The target was a transcriptional regulator of the BlaI/MecI/CopY family from Actinomycetes, or possibly one domain of it.

Target sequence: MRRLGDLEAEIMDRLWRWKRPATVREVVDDINKERPLAYTTVMTVANILYNKGWLLRGKQGRAWVYSPVRSREEYAAALMEDGLGTSEDRPVALTHFVQQLGADELSALRKALRAAGRQDRS

Starting minibinder sequence: SRTAKFERLFREAERLIRKLLRAARDGTPEERERLKEEAGPVHVALRMLLAAGGVEVSPEIRRRIKRLVRRARNIEPAAALARVLERIADKAEQ

Predicted complex (target, then binder):
């Protein structure tokens, strides 16, 4: 998984925030509240995201509606996995990562590790 | 009713997940793309049902959803279909 470009991120941010399928028109209209952008530009980038496997789509009436394949958090986890994949010594990379965590993040990690242990037993 | 619509979509999603898992092991790139195109409309419709609410999910279907989530883990877009089914079942319990 790789980083999103600027417009890709603007599209994904909205689809993640809205938590429902949406049309390109809806995305364009919302972006245009902040800056002008052509419908065809957003359509082209949405279709690029679809082809890359970031979006699924279906019809609502005559319009395509798009929906994210992964949540924002699942995307973040994929970026972390990609970063770890560049390491020649993953235990050392993980040690550095954990050392940068705050108390709340360490608590969340401990809970996640406990949950992962329970799933292995079931 | 929304429950009846859910049950029809569930059967379609279950069929597609099984095909997607098989295609991940043994399929061609063309077969995987075709199945992704079939999965999109089902995923969209399920996301709309999730947003609308009011779906009832039987204990049998809940057990089948749990199995699908486990089997499809990390295999897209089968996992995306399984996750939306799980969200609908979770919302129905509230």
């Amino acid at each position: 998984m790789r980083r999103l470009g600027d417009l890709e991120a603007e599209i994904m941010d909205r689809l993640w925030r809205w938590k429902r399928p949406a049309t390109v028109r809806e995305v364009v209209d919302d972006i245009n509240k902040e800056r002008p952008l052509a419908y065809t530009t957003v359509m082209t980038v949405a279709n690029i995201l679809y082809n890359k496997g970031w979006l699924l789509r279906g019809k609502q009436g005559r319009a395509w509606v798009y929906s994210p394949v992964r949540s924002r958090e699942e995307y973040a986890a994929a970026l972390m996995e990609d970063g770890l994949g560049t390491s020649e010594d993953r235990p050392v990379a993980l040690t550095h990562f954990v050392q940068q965590l705050g108390a709340d993040e360490l608590s969340a990690l401990r809970k996640a590790l406990r949950a992962a242990g329970r799933q292995d037993r079931s | 009713s929304r429950t009846a619509k859910f049950e029809r979509l569930f059967r379609e999603a279950e069929r597609l997940i099984r095909k997607l898992l098989r295609a991940a092991r043994d399929g061609t790139p063309e077969e995987r793309e075709r199945l992704k195109e079939e999965a999109g409309p089902v995923h969209v419709a399920l996301r709309m049902l999730l947003a609308a609410g009011g779906v009832e999910v039987s204990p049998e279907i809940r057990r089948r959803i749990k199995r699908l989530v486990r089997r499809a883990r990390n295999i897209e877009p089968a996992a995306a279909l399984a996750r939306v089914l799980e969200r609908i079942a979770d919302k129905a319990e509230q």

Every structure and binding outcome described here came from computational prediction rather than measurement.

## Candidate 1: p.Asp90Glu

The edit p.Asp90Glu was predicted to be harmless, ranking about level with the starting design. Neither aspartate nor glutamate at this position in the binder's helix 4 made steady contact with the target, so lengthening the acid by one methylene group presumably mattered little. The starting design remained the baseline.

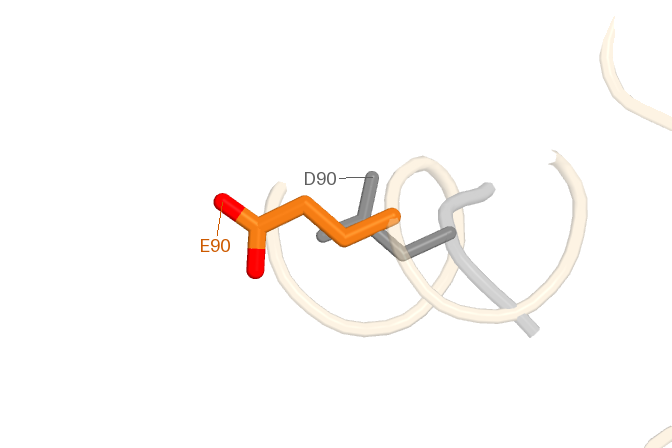
Close-up of p.Asp90Glu, with the old side chain in gray and the new in orange; target residues, blue in these views, are too distant to appear here. In every panel, a dashed line is a polar contact in that particular model; the description keeps to bonds found in a majority of the models.

## Candidate 2: p.Glu37Leu

With p.Glu37Leu, predicted binding was weaker. Glu37, in the binder's helix 2, only grazed the target's Tyr50, and leucine came no closer to packing against the ring. Meanwhile, binder Pro41 lost its contact with target Gly58. The edit seemed to give up a charged, helix-friendly residue without gaining any hydrophobic burial, and it was discarded.

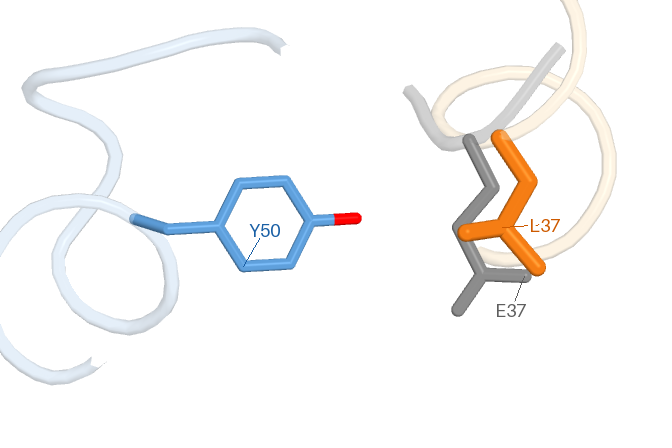
The edit p.Glu37Leu beside target Tyr50.

## Candidate 3: p.Glu37Phe

The candidate carrying p.Glu37Phe ranked far lower than the baseline. Where glutamate had brushed target Tyr50, phenylalanine left the complex without a reliable predicted arrangement. Together with the leucine result, this suggested that the edge of the interface favored a polar residue here, although the light original contact did not explain so large a drop. Glu37 stayed.

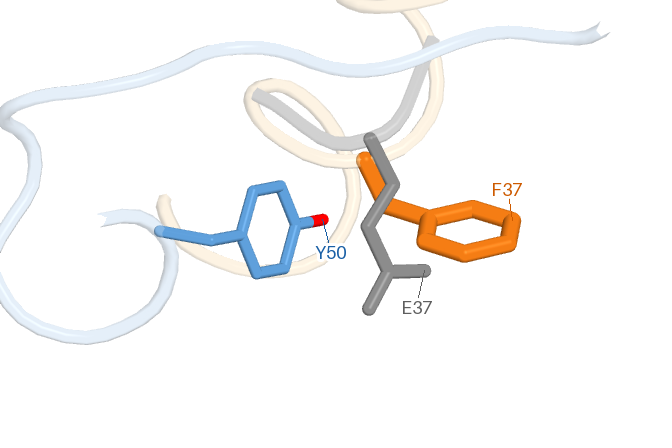
The edit p.Glu37Phe and target Tyr50.

## Candidate 4: p.Lys36Arg

The edit p.Lys36Arg was expected to give a stronger binder. Lys36, in the binder's helix 2, had packed against target Tyr50 and formed a hydrogen bond to its backbone, and arginine did the same. The contacts alone therefore did not explain the gain. Arginine's flat guanidinium group offers more hydrogen-bond donors and a broader surface than lysine's amine, which may have suited this spot on the target helix. This candidate became the baseline.

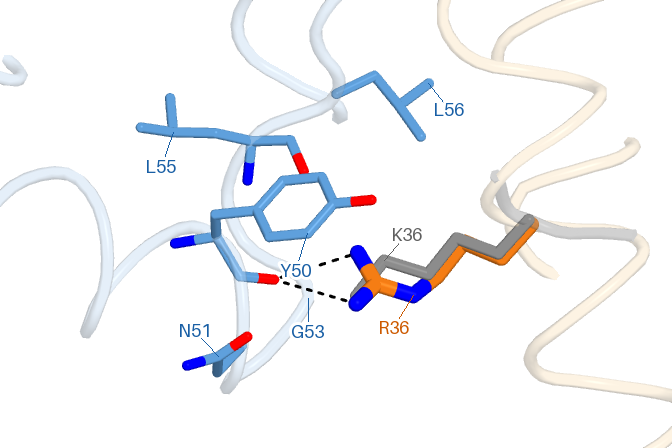
The edit p.Lys36Arg with target Tyr50, Asn51, Gly53, Leu55 and Leu56.

## Candidate 5: p.Gly40Pro

Predicted binding was much weaker with p.Gly40Pro. Gly40 lay in the binder's helix 2, lightly touching the target strand at Leu56, Arg57 and Gly58, and with proline no dependable binding mode emerged. Glycine's lack of a side chain probably let the helix approach the strand closely. Proline adds bulk and also removes a backbone hydrogen-bond donor that a helix needs. The edit was dropped.

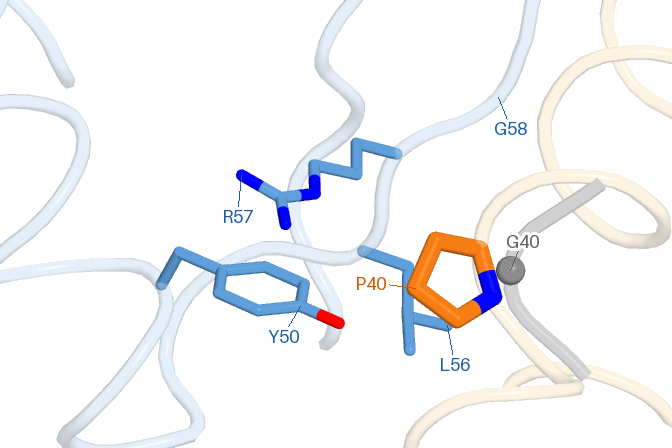
The edit p.Gly40Pro, overlaid on the baseline pose, with target Tyr50, Leu56, Arg57 and Gly58.

## Candidate 6: p.Gly40Asp

The edit p.Gly40Asp was predicted to be very harmful. The binder could no longer be placed with confidence on the target. An acid might seem a natural partner for the target's nearby Arg57, but a salt bridge needs room and suitable geometry, and the gap over the strand apparently offered too little. The baseline kept its glycine.

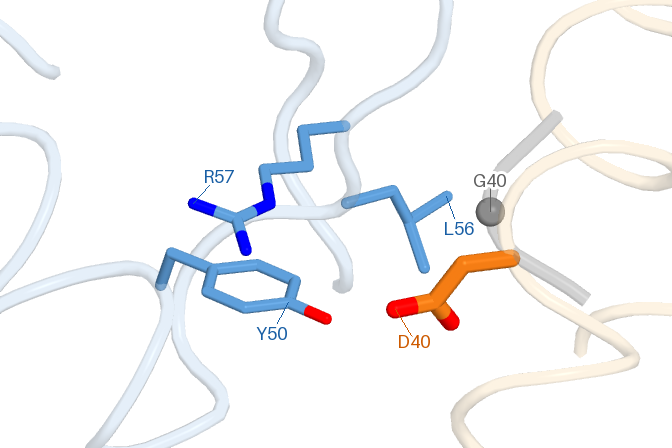
The edit p.Gly40Asp near target Tyr50, Leu56 and Arg57.

## Candidate 7: p.Gly40Gln

The p.Gly40Gln candidate was markedly inferior by the score. Glycine's close approach to the target strand again gave way to an uncertain pose. Glutamine is neutral, flexible and comfortable in helices, so neither charge nor helix breaking could account for all the results at this position. Lack of space was the likelier common cause, and the edit was set aside.

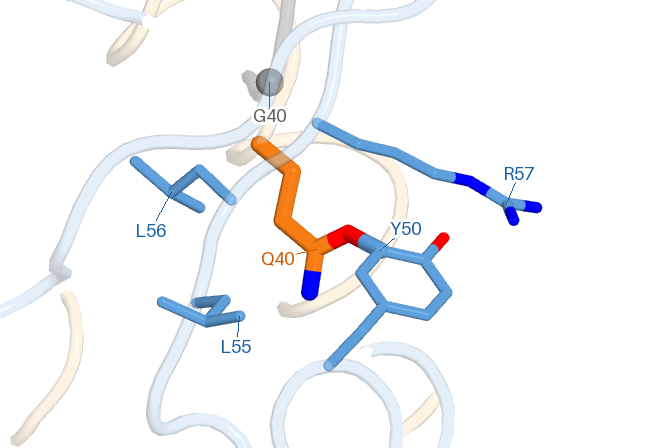
The edit p.Gly40Gln among target Tyr50, Leu55, Leu56 and Arg57.

## Candidate 8: p.Glu76Met

With p.Glu76Met, the design was expected to be a much weaker binder. Glu76, in a binder loop, had rested against target Val69 and formed a salt bridge with target Arg70. Methionine could in principle pack against valine but could not pair with arginine, and the model found no convincing complex. The charge pair thus appeared to help locate this loop, and Glu76 was retained.

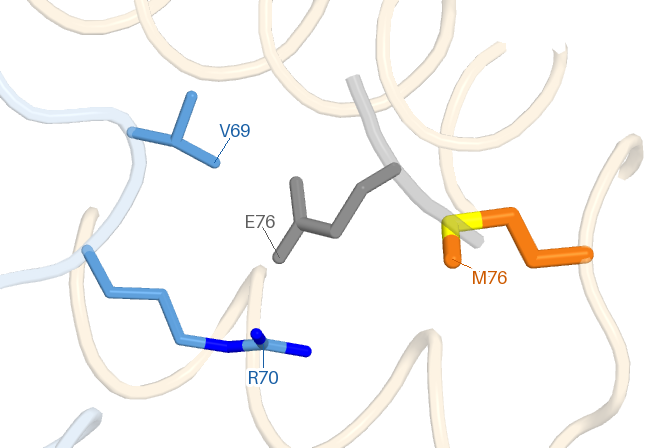
The edit p.Glu76Met, superimposed on the baseline pose, with target Val69 and Arg70.

## Candidate 9: p.Arg83Phe

The edit p.Arg83Phe ranked lower than the baseline. From the binder's helix 4, Arg83 had donated a hydrogen bond to the backbone of target Val69, and it both lay against target Glu74 and formed a salt bridge with it. Phenylalanine merely brushed Glu74. A neutral ring can satisfy neither a backbone carbonyl nor a carboxylate, which probably explained the decline. The baseline was unchanged.

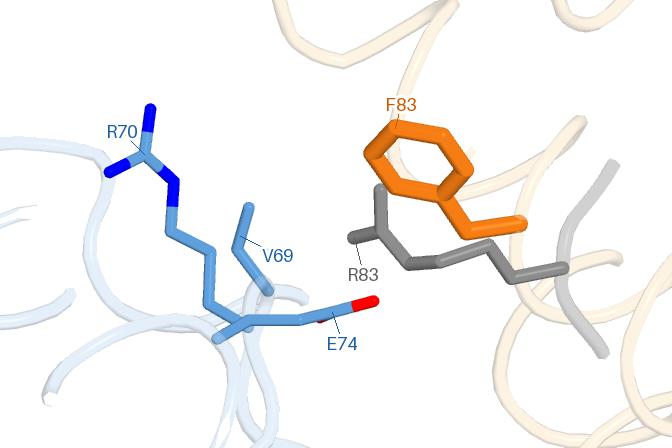
The edit p.Arg83Phe with target Val69, Arg70 and Glu74.

## Candidate 10: p.Val44Glu

The edit p.Val44Glu made predicted binding far weaker. Val44, in the binder's helix 2, had nestled among target Pro21, Arg57, Gly58 and Val65, whereas the glutamate variant had no trustworthy pose. Forcing a longer, charged side chain into this largely nonpolar patch would strip it of water, a cost that neighboring Arg57 apparently could not repay. Valine was kept.

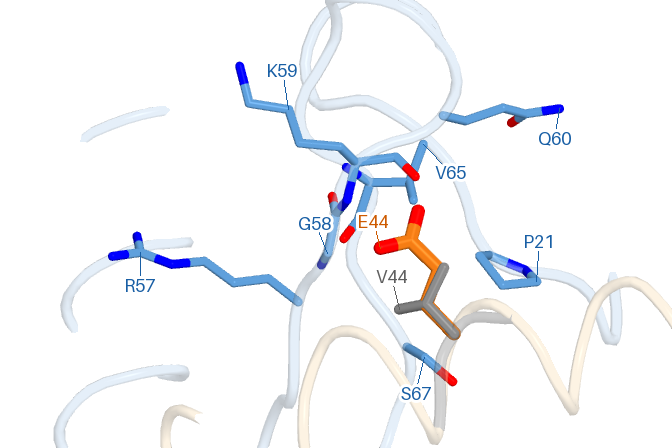
The edit p.Val44Glu, laid onto the baseline pose, with target Pro21, Arg57, Gly58, Gln60 and Val65.

## Candidate 11: p.Glu76Trp

The candidate with p.Glu76Trp ranked far below the baseline. Tryptophan packed against target Gly53, Leu56 and Val69 and made a hydrogen bond to the Gly53 backbone, but the salt bridge to Arg70 was gone and the binder shifted. Binder His43 lost its hydrogen bond to target Ser67, and binder Arg83 its packing against target Glu74. As with methionine, removing the acid seemed to unsettle the pose, and the new local contacts did not compensate. The edit was rejected.

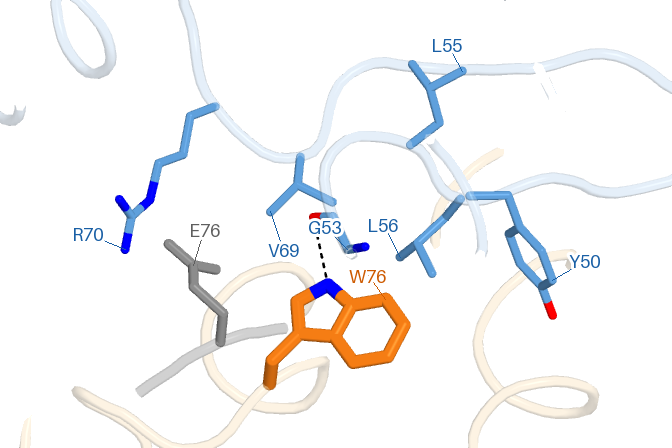
The edit p.Glu76Trp with target Gly53, Leu56, Val69 and Arg70.

## Candidate 12: p.Gly40Glu

By the score, p.Gly40Glu was greatly inferior to the baseline. No credible docking replaced the one in which glycine skimmed target Leu56, Arg57 and Gly58. Glutamate reaches farther than aspartate, yet this offered no rescue, consistent with crowding near the base of the side chain. The edit was not carried forward.

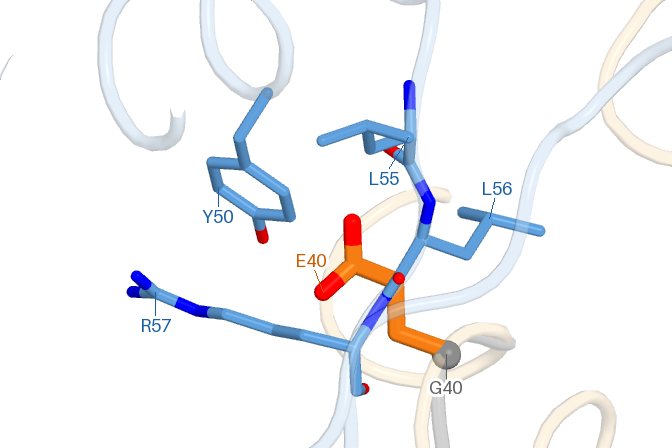
The edit p.Gly40Glu, placed on the baseline pose, with target Tyr50, Leu55, Leu56 and Arg57.

## Candidate 13: p.Gly40Val

The edit p.Gly40Val was expected to yield a far weaker binder. Valine might have complemented target Leu56, but it too left the binder's placement unresolved. Cyclic, acidic, neutral polar and branched hydrophobic side chains had now all fared alike, suggesting that glycine's light contact reflected a tight fit with no cavity to fill. Gly40 remained.

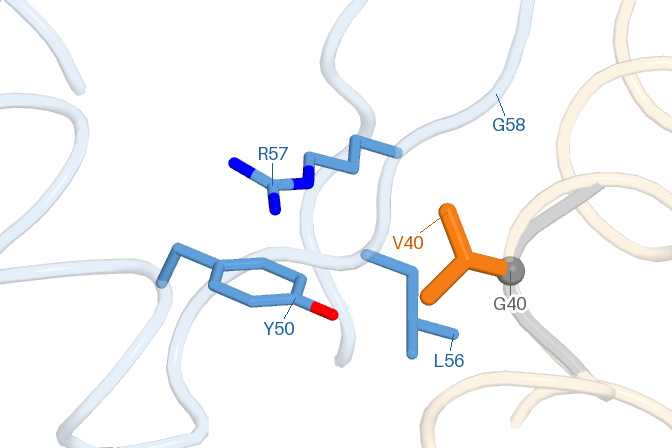
The edit p.Gly40Val, overlaid on the baseline pose, near target Tyr50, Leu56, Arg57 and Gly58.

## Candidate 14: p.Ala80Pro

The edit p.Ala80Pro was predicted to be severely harmful. Ala80, in the binder's helix 4, had set its methyl group against target Val69, and the proline variant could not be positioned reliably. Proline may have crowded that contact or distorted the helix between Glu76 and Arg83, the binder residues that formed salt bridges on either side. The baseline stood.

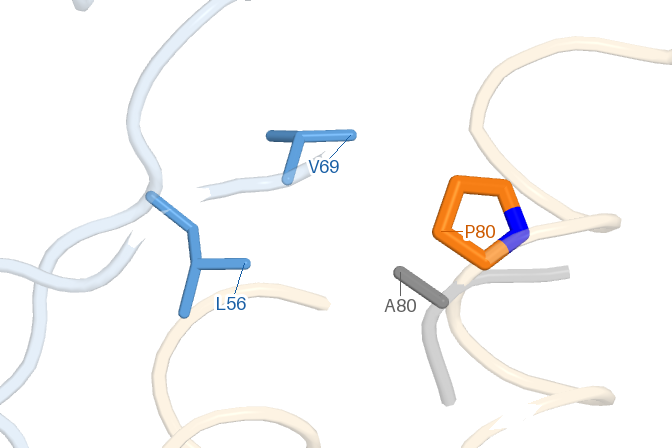
The edit p.Ala80Pro beside target Leu56 and Val69.

## Candidate 15: p.Arg47Met

With p.Arg47Met, predicted binding was stronger. Arg47, in the binder's helix 2, had leaned on target Pro21 and formed a hydrogen bond with target Ser67. Methionine gave up that bond but packed against both Pro21 and Pro68, while elsewhere binder Glu76 stopped packing against target Val69. A flexible nonpolar chain plausibly suited the proline rings better, and it also removed a positive charge near target Lys19 and Arg20. This candidate, which retained Arg36, became the baseline.

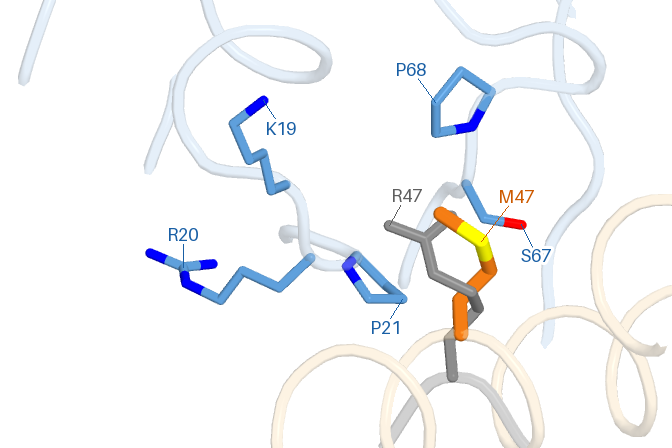
The edit p.Arg47Met with target Lys19, Arg20, Pro21, Ser67 and Pro68.

## Candidate 16: p.Arg87Ile

The p.Arg87Ile candidate was expected to be a weaker binder. Arg87, in the binder's helix 4, had only brushed target Ser71 and Glu74, and isoleucine made no consistent contact. Binder Glu76 regained its packing against target Val69, but this did not offset the loss. Arginine may have supplied longer-range attraction to Glu74, or simply suited an exposed helical site better. It was retained.

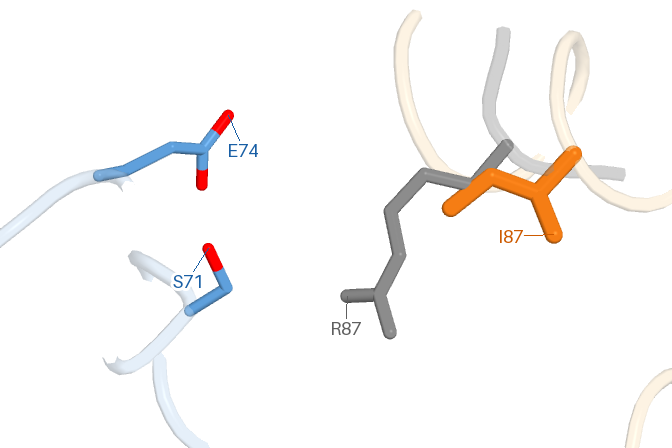
The edit p.Arg87Ile near target Ser71 and Glu74.

## Candidate 17: p.Ala51Ile

The edit p.Ala51Ile was predicted to be harmful. Ala51, in the binder's helix 2, had lightly touched target Lys19 and Arg20, whereas isoleucine packed against Arg20. Binder Glu76 again met target Val69, but binder Pro41 lost contact with target Gly58. The added bulk may have nudged the helix away from its close fit on the strand. The edit was discarded.

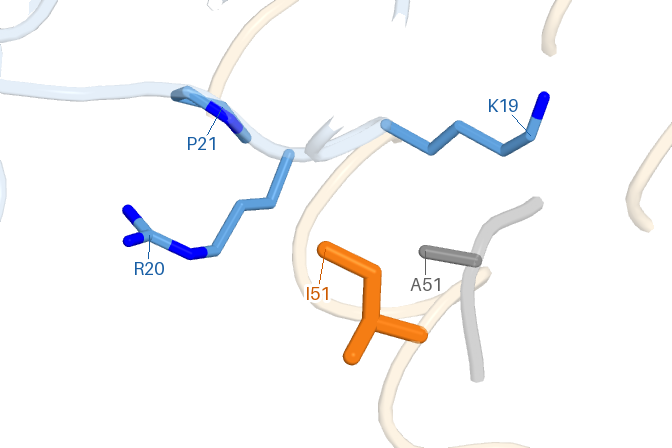
The edit p.Ala51Ile with target Lys19, Arg20 and Pro21.

## Candidate 18: p.Met48Thr

Predicted binding was about the same with p.Met48Thr. Met48, in the binder's helix 2, had packed against target Pro21, while the shorter threonine only grazed Pro21 and Gln60. That packing was apparently dispensable, perhaps because binder Val44 and Met47 also covered the proline. With no clear gain, the baseline kept Met48.

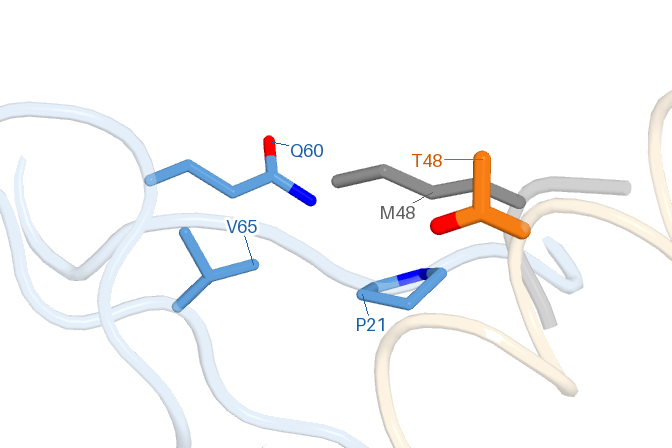
The edit p.Met48Thr with target Pro21, Gln60 and Val65.

## The final design

The best design carried p.Lys36Arg + p.Arg47Met. It ranked far higher than the starting design, and its interface was predicted with confidence.

Final sequence: SRTAKFERLFREAERLIRKLLRAARDGTPEERERLREEAGPVHVALMMLLAAGGVEVSPEIRRRIKRLVRRARNIEPAAALARVLERIADKAEQ

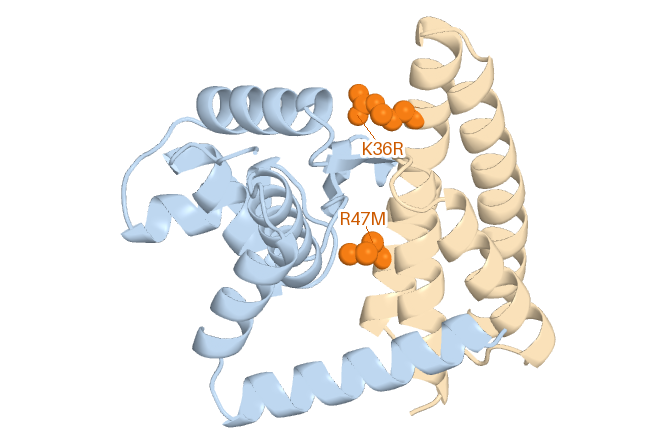
The final complex, with the target in pale blue, the binder in pale orange and the side chains that differ from the start as orange spheres.

## What the predictions favored

The predictions favored a binder whose helix 2 lay close against the target strand from Leu56 to Gly58. That fit called for glycine at binder position 40 and a compact hydrophobic residue, valine, at 44. Arginine was preferred to lysine at 36, against target Tyr50, and methionine to arginine at 47, against target Pro21 and Pro68. Binder Pro41 contacted target Gly58, His43 met Leu56 and Ser67, and Pro77 met Leu56, though these positions were never varied.

Around target Val69, Arg70 and Glu74, the predictions favored complementary charges: an acid at binder position 76 for Arg70, and arginine at 83 for Glu74 and the Val69 backbone. Alanine fitted between them at 80.

The changes to avoid were added bulk at binder positions 40 and 51, an acid at 44, proline at 80, and hydrophobic replacements for the charged residues at 37, 76, 83 and 87. Positions 48 and 90 tolerated the substitutions tried. Added contacts did not in themselves improve predicted binding, and the favored side chains were those that appeared to match the local surface while preserving the overall fit.